The binder covers a patch of the bacillithiol system redox-active protein YtxJ where helices and loops meet. This surface mixes aliphatic side chains and proline with histidines, a tryptophan, an arginine and several small polar residues.

Target sequence: MAQYREIDSIEQWNEALKGSTERPLVVFKHSTTCPVSANAHREFQEYLDSNAREDADYVLVKVIESRPVSNQIAEDTAVTHASPQILLVQNKEKVWTTSHWAITKEHITAVLD

Starting minibinder sequence: SNRELEEFVSFVSDFLYGKSPEAAERVLELYEENRDLSKREFYRLMRKELPDIFDKEVEDKVRKILRQ

Predicted complex (target, then binder):
């Protein structure tokens, strides 16, 4: 069982990204009013509640409310913005990403196994 | 749930986010009040209620998404 941490500042993002050199970093980009994002957020929470690796770090960013952070994530990972979007980051580099309806508990589990 | 409309709104808001996050938010707010429409009905509603977001580039992209 694991928990995500919400980030809302560039400093928090930089710290998370630096931490990805030691532990896998999972980044969830969320739009609180988007129905596809609401579904993906439920799937992400179910993953955290049941199958989550405890040796990884999990962060969430609200893409509208924390636009500077959302934009910096896209820039630093070289991944075009989408919401919902989930990224796996290791050693400051994107290893895997998916978005929209492809974000499922099963897919996250398979990638992070 | 209205999966076809939800997908349409998500892709449109992703596109608009790059140009104007305010425009993306306005589309999401309009969607929240109109969840029962088909994607084509919602497109027509966007044209009526949010005409200012539609330049040629936006119109072309939104129509392309509509046909997916």
């Amino acid at each position: 069982m694991a928990q995500y941490r919400e980030i809302d500042s560039i400093e928090q993002w930089n710290e998370a990204l630096k931490g990805s050199t030691e532990r896998p970093l999972v980044v969830f980009k969320h739009s609180t009013t988007c129905p596809v994002s609401a579904n993906a957020h439920r799937e992400f929470q179910e993953y955290l509640d049941s199958n989550a690796r405890e040796d990884a770090d999990y962060v969430l960013v609200k893409v509208i409310e924390s636009r500077p952070v959302s934009n910096q994530i896209a820039e630093d990972t070289a991944v075009t913005h989408a919401s919902p979007q989930i990224l796996l980051v290791q050693n400051k580099e994107k290893v895997w990403t998916t978005s929209h309806w492809a974000i499922t508990k099963e897919h996250i589990t398979a990638v992070l196994d | 749930s209205n999966r076809e409309l939800e997908e349409f709104v998500s892709f449109v808001s992703d596109f608009l986010y790059g140009k104007s996050p305010e425009a993306a938010e306005r589309v999401l707010e309009l969607y929240e009040e109109n969840r029962d429409l088909s994607k084509r009905e919602f497109y027509r509603l966007m044209r009526k209620e949010l005409p200012d977001i539609f330049d040629k580039e936006v119109e072309d992209k939104v129509r392309k998404i509509l046909r997916q």

Every complex described here is a computed model, and every binding outcome is a prediction drawn from such models, not a measurement. Substitutions are always in the binder, and each design is built on and compared with the baseline, the best design so far. The first baseline is the starting binder, which cannot be placed reliably on the target.

## Design 1

Are p.Asp14Ser and p.Leu28Ser expected to increase affinity for the target?

Prediction: No; essentially no change is expected. Binder helix 1 loses a negative charge and helix 2 a hydrophobic side chain. Neither version has a dependable placement, so contacts cannot be compared, and the baseline stays.

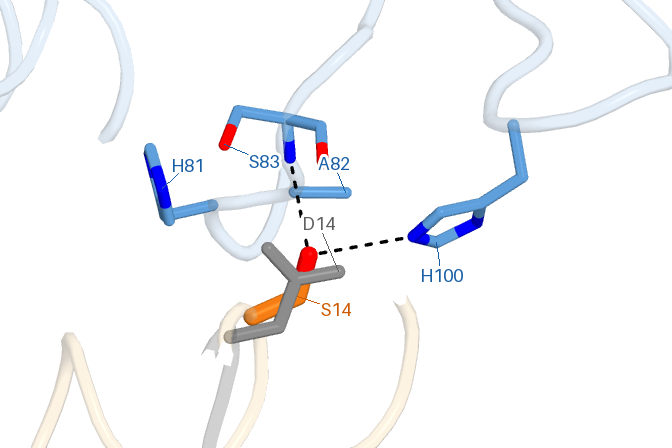
The p.Asp14Ser site with target His81, Ala82, Ser83 and His100; close-ups show the old side chain gray, the new one orange and target residues blue. These views use one predicted model apiece and draw its polar contacts as dashes; the description keeps to bonds found in a majority of the models.

## Design 2

Does the variant with p.Tyr17Gln and p.Glu25Ile bind less or more avidly than the baseline?

Prediction: Less avidly. An amide replaces an aromatic ring in helix 1, and a branched hydrocarbon replaces an acid in helix 2. No trustworthy contacts explain the decline, and both are dropped.

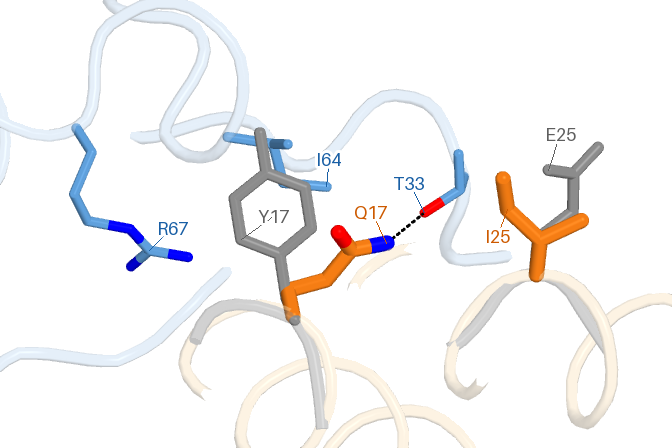
Substitutions p.Tyr17Gln and p.Glu25Ile with target Thr33, Ile64 and Arg67, the old binder overlaid on the new pose.

## Design 3

Briefly: what do p.Glu7Trp and p.Asp14Ile do to binding?

Prediction: They impair it. Two acids in helix 1 become bulky and hydrophobic. The extra nonpolar surface does not settle the binder on the target, and neither is kept.

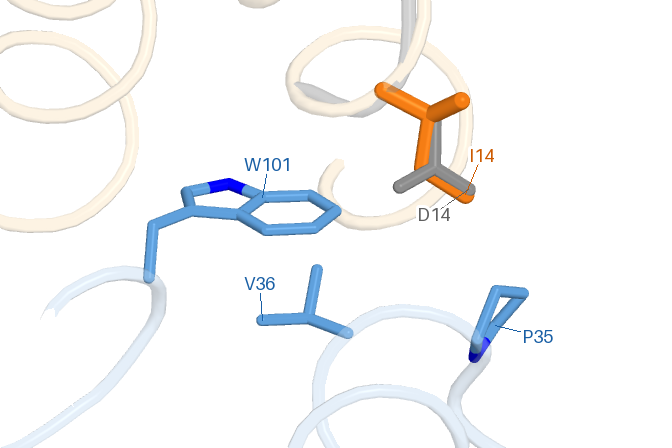
The p.Asp14Ile site with target Pro35, Val36 and Trp101, the old binder overlaid on the new pose.

## Design 4

Are p.Glu6Pro and p.Tyr17Ser expected to raise affinity?

Prediction: No; a decrease is expected. Proline lacks the backbone hydrogen bond donor that a helix uses, and serine removes a large ring. Either might hurt helix 1, but the binding geometry is uncertain. The baseline stands.

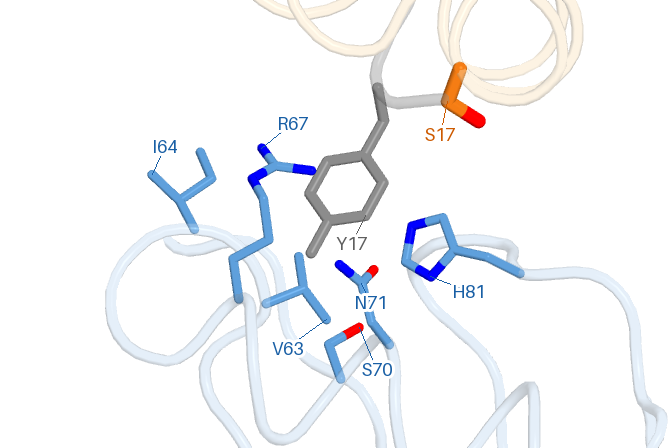
The p.Tyr17Ser site with target Val63, Ile64, Arg67, Ser70 and His81.

## Design 5

Does the p.Phe11Asp variant bind less or more avidly than the baseline?

Prediction: About equally avidly. Exchanging a hydrophobic ring for a short acid is a drastic change, which suggests that binder Phe11 contributes little while the complex remains ill defined. The substitution is not retained.

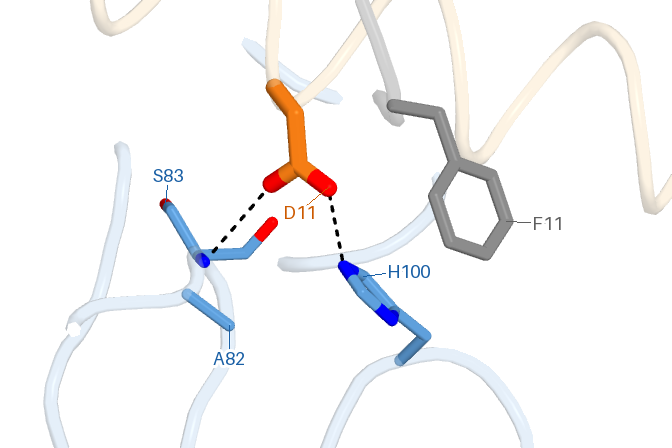
The p.Phe11Asp site with target Ala82, Ser83 and His100.

## Design 6

In brief, how do p.Ser10Asn and p.Ala23Asp affect binding?

Prediction: They impair it. Small residues in helices 1 and 2 give way to larger polar ones that generally suit helices poorly. Without a credible placement the cause stays open, and both are discarded.

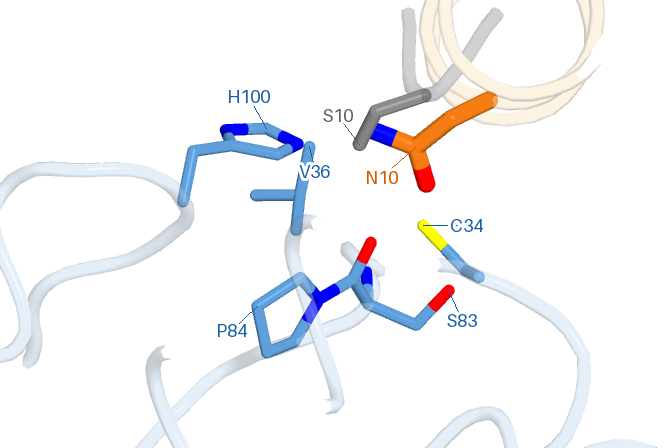
The p.Ser10Asn site with target Cys34, Val36, Ser83 and Pro84.

## Design 7

Should p.Tyr17Asn and p.Leu28Tyr increase affinity?

Prediction: No; a decrease is expected. Helix 1 loses a tyrosine while helix 2 gains one. The models are too uncertain to show what either ring touches, and the baseline is unchanged.

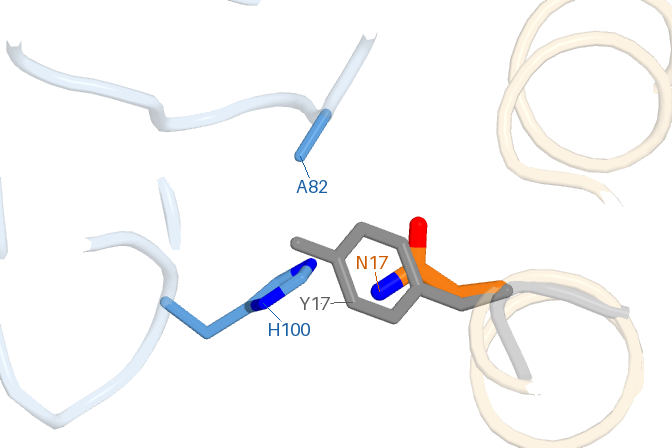
The p.Tyr17Asn site with target Ala82 and His100, the old binder overlaid on the new pose.

## Design 8

With p.Asp14Thr and p.Tyr17Trp, is the target bound less or more avidly?

Prediction: Less avidly. Binder position 14 loses its charge, while position 17 stays aromatic but grows and loses its hydroxyl. No reliable contacts distinguish the two effects, and neither substitution goes forward.

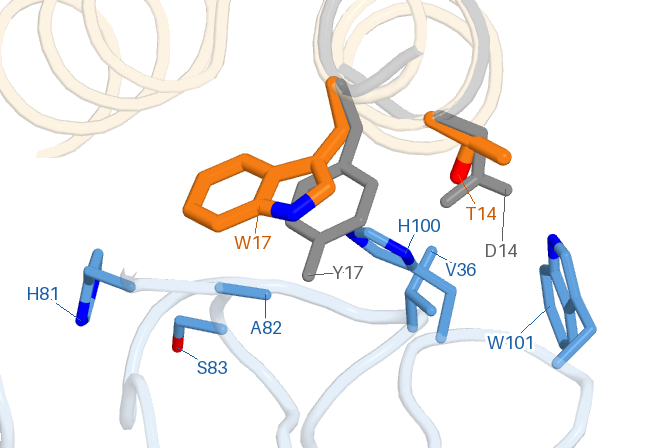
Substitutions p.Asp14Thr and p.Tyr17Trp with target Val36, His81, His100 and Trp101, the old binder overlaid on the new pose.

## Design 9

Briefly: what does p.Glu25Leu do to binding?

Prediction: No appreciable effect. Glutamate and leucine both suit a helix, and the charge at binder position 25 seems dispensable at this stage. The placement remains unresolved, and the baseline keeps its glutamate.

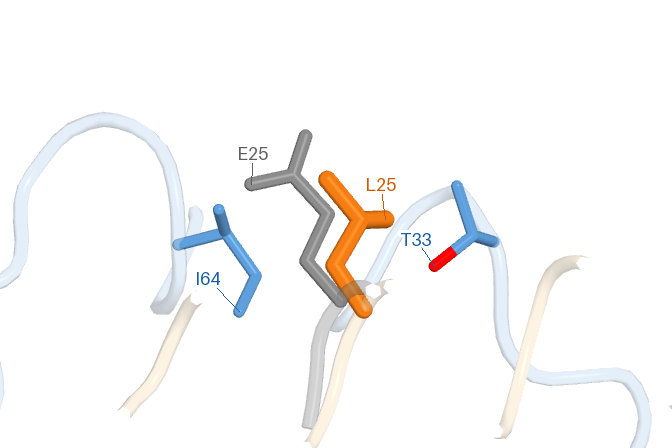
The p.Glu25Leu site with target Thr33 and Ile64.

## Design 10

Are p.Tyr17Leu and p.Leu28Met expected to strengthen binding?

Prediction: No; weaker binding is expected. Leucine offers hydrophobic bulk without tyrosine's ring or hydroxyl, while methionine is a mild change in helix 2. Contacts cannot be assigned with confidence, and the pair is set aside.

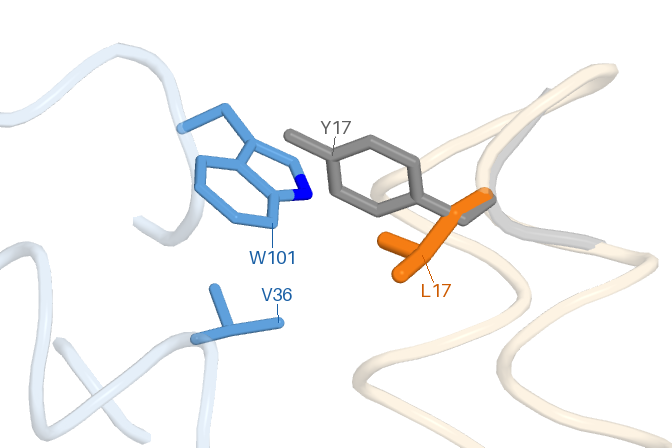
The p.Tyr17Leu site with target Val36 and Trp101, the old binder overlaid on the new pose.

## Design 11

Does the variant with p.Glu6Tyr and p.Tyr17Met bind less or more avidly?

Prediction: Less avidly. There is again no dependable geometry, and the baseline stays. Every design replacing binder Tyr17 has fared worse, which suggests that it matters, although each carries a second substitution.

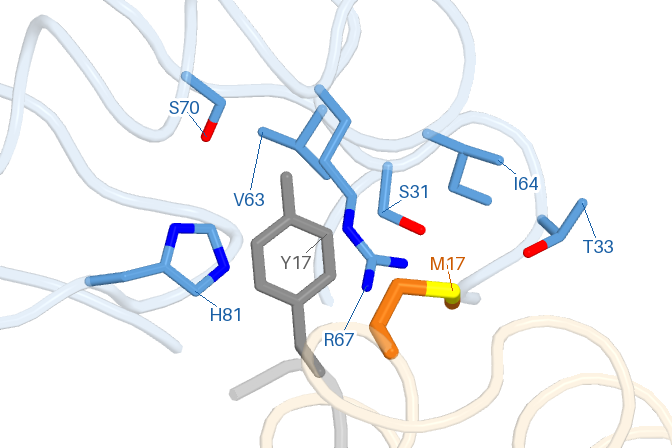
The p.Tyr17Met site with target Val63, Ile64, Arg67, Ser70 and His81.

## Design 12

In short, how do p.Ala24Glu and p.Leu28Met affect binding?

Prediction: They improve it greatly. The previously unsettled binder now takes a well-defined position. In helix 2, binder Glu24 forms a salt bridge with target Arg67, which alanine cannot do, while binder Met28 only grazes target Thr33.

The charge pair is the likelier cause, especially as methionine also appears in design 10, but neither substitution is tested alone. Both enter the baseline.

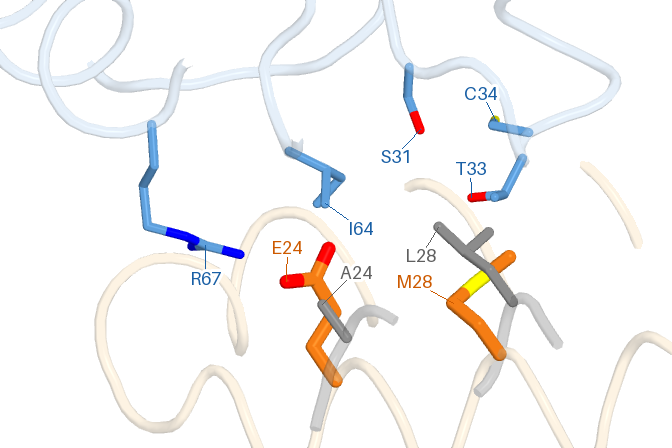
Substitutions p.Ala24Glu and p.Leu28Met with target Thr33, Ile64 and Arg67.

## Design 13

Are p.Ser10His and p.Glu25Lys expected to increase affinity?

Prediction: No; a large decrease is expected. In the baseline, binder Ser10 rests against target Val36, and binder Glu25 makes no lasting contact. The variant loses its defined placement. Histidine may be too large for the space serine fills, though the charge reversal could also contribute. Both are rejected.

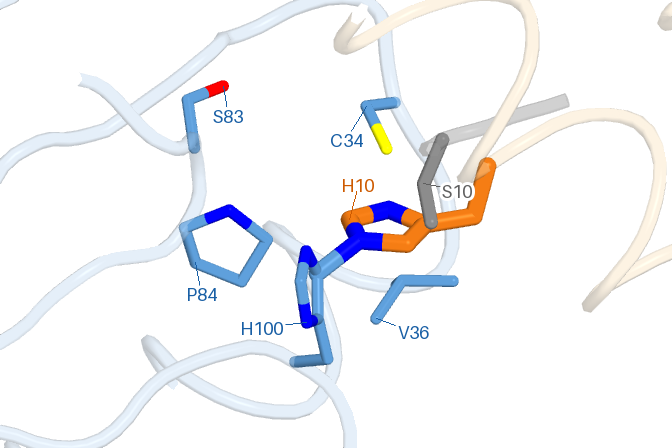
The p.Ser10His site with target Cys34, Val36, Ser83 and Pro84.

## Design 14

With p.Tyr17Asp and p.Met28Ser, does the binder hold the target less or more avidly?

Prediction: Far less avidly. In the baseline, binder Tyr17 lies against target Val63, Ile64, Arg67 and His81. Its side chain hydrogen bonds to the target's Val63 backbone and Ser70, and its backbone to target Arg67. Binder Met28 merely brushes target Thr33.

The variant has no reliable placement, probably because aspartate supplies neither the ring's surface nor the hydroxyl's reach, although serine may share responsibility. The baseline stands.

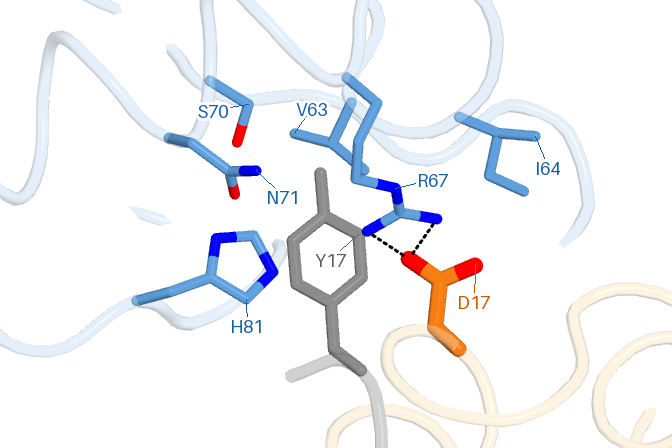
The p.Tyr17Asp site with target Val63, Ile64, Arg67, Ser70 and His81.

## Design 15

Briefly: what does p.Glu6Asp do to binding?

Prediction: It improves it. This helix 1 residue sits against target Pro35 both before and after, so the contacts do not explain the gain. Aspartate keeps the charge on a shorter, less flexible side chain, which may fit more easily beside the proline ring. Asp6 joins the baseline.

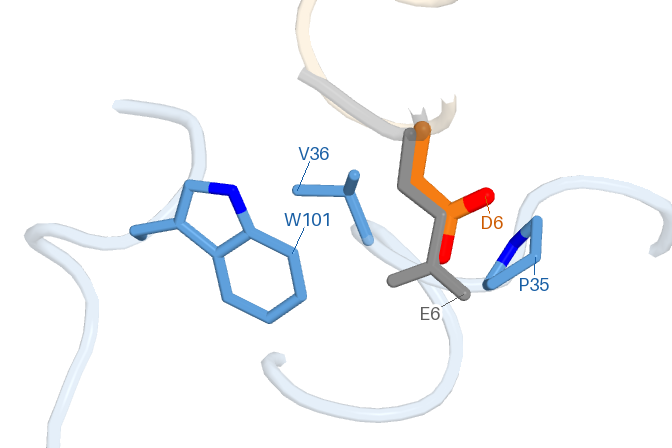
The p.Glu6Asp site with target Pro35, Val36 and Trp101.

## Design 16

Should p.Glu7Leu and p.Phe11Lys increase affinity?

Prediction: Yes, an increase is expected. Where binder Glu7 touches only target Trp101, Leu7 reaches both His100 and Trp101, and a nonpolar side chain plausibly suits those rings better. Binder Lys11 preserves the phenylalanine's contact with target His100.

Contacts also appear elsewhere: the backbone of binder Arg3 hydrogen bonds to target Trp101, binder Ser10 hydrogen bonds to the backbone of target Ser83, and binder Arg35, in a loop, meets target Pro35. The whole binder may be seated better. Both substitutions are carried forward, their separate contributions unknown.

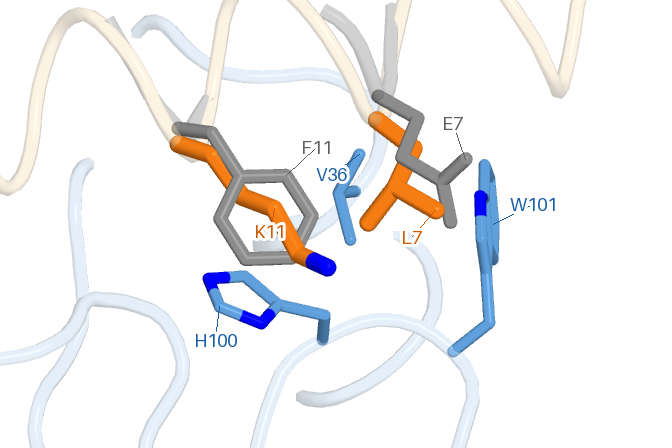
Substitutions p.Glu7Leu and p.Phe11Lys with target Val36, His100 and Trp101.

## Design 17

Does the variant with p.Leu7Trp and p.Lys11Arg bind less or more avidly than the baseline?

Prediction: Far less avidly. Binder Trp7 still touches target His100 and Trp101, but binder Arg11 loses the lysine's steady contact with His100. The hydrogen bonds from binder Arg3 to target Trp101 and from binder Ser10 to target Ser83 also disappear. The larger side chains may nudge helix 1 out of position. Neither is kept.

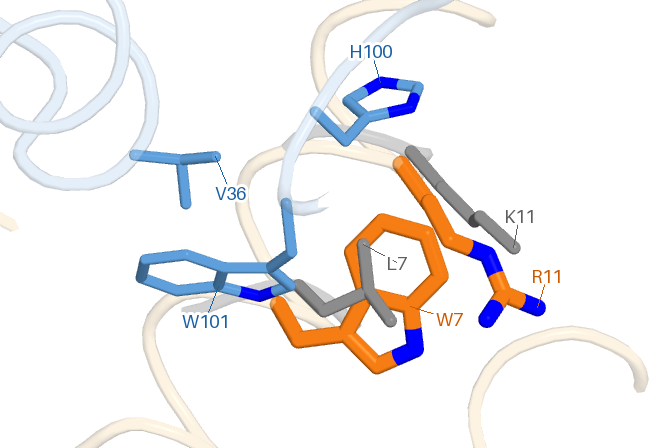
Substitutions p.Leu7Trp and p.Lys11Arg with target Val36, His100 and Trp101.

## Design 18

In brief, how does p.Asp6Phe affect binding?

Prediction: It impairs it severely. Binder Asp6 lies against target Pro35, whereas the phenylalanine variant cannot be placed with confidence. Aromatic rings often pair well with proline, but here the added bulk, the lost charge or both appear costly. The baseline keeps aspartate.

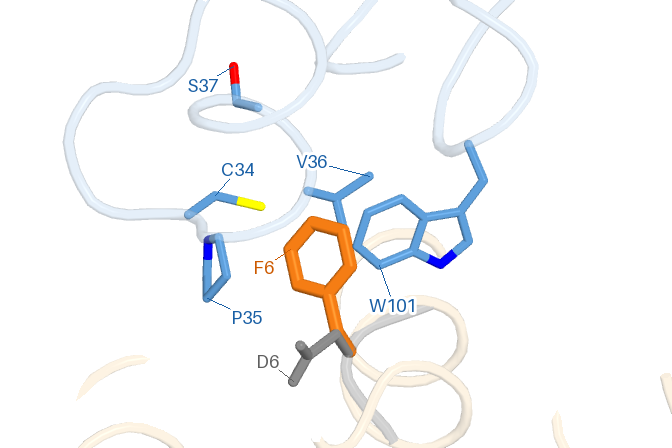
The p.Asp6Phe site with target Pro35, Val36 and Trp101, the variant overlaid on the earlier design's pose.

## Design 19

Are p.Asp14Asn and p.Glu24Arg expected to raise affinity?

Prediction: No; a large decrease is expected. In the baseline, binder Asp14 touches target Ala82 and hydrogen bonds to the target's Ser83 backbone and His100, while binder Glu24 pairs with target Arg67. The variant has no settled position.

Arginine probably turns that attraction into repulsion, and asparagine may disturb the hydrogen bonds by swapping an acceptor for a donor. The two effects cannot be separated, and both substitutions are dropped.

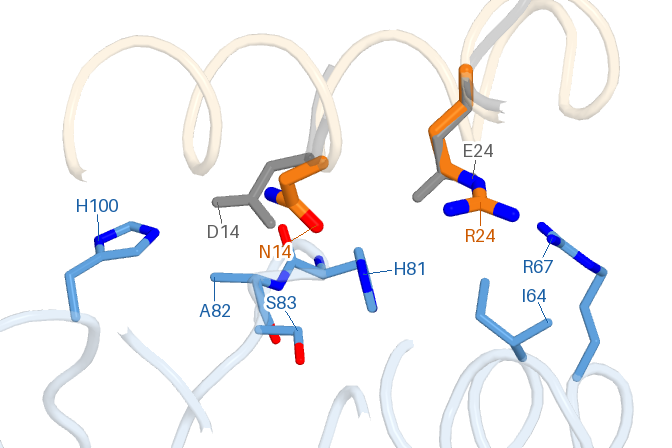
Substitutions p.Asp14Asn and p.Glu24Arg with target Arg67, Ala82, Ser83 and His100, the variant overlaid on the earlier design's pose.

## The final binder

Design 16 is the best overall, carrying p.Glu6Asp, p.Glu7Leu, p.Phe11Lys, p.Ala24Glu and p.Leu28Met. It is predicted to bind far better than the starting binder, through a confidently modelled interface.

Final sequence: SNRELDLFVSKVSDFLYGKSPEAEERVMELYEENRDLSKREFYRLMRKELPDIFDKEVEDKVRKILRQ

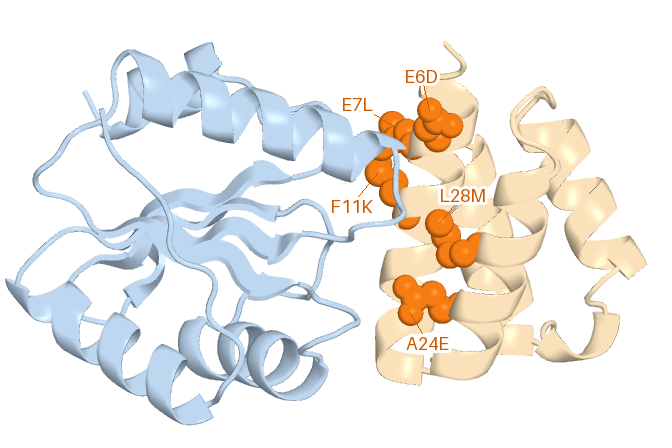
The whole final complex, with the target pale blue, the binder pale orange and side chains that differ from the start as orange spheres.

## What this target wants

The predictions favor an interface carried mainly by binder helix 1. Tyrosine at position 17 combines ring packing with hydrogen bonds around target Val63, Arg67 and Ser70. Aspartate at 14 and a small serine at 10 bond to the backbone of target Ser83. A short acid at 6 suits the spot beside target Pro35, a preference supported by single substitutions. Leucine at 7 and lysine at 11 are favored as a pair at the target's His100 and Trp101 loop, which binder Arg3 also contacts.

On helix 2, the models favor glutamate at 24 opposite target Arg67. Binder Pro21 also touches that arginine, and binder Tyr31 and the loop residue Arg35 lie against target Pro35, though these three are never varied.

The predictions argue against replacing binder Tyr17, putting large rings at 6, 7 or 10, neutralizing Asp14 in the settled interface, or placing a positive charge at 24. Apart from phenylalanine at 6, these warnings rest on paired substitutions and remain inferences.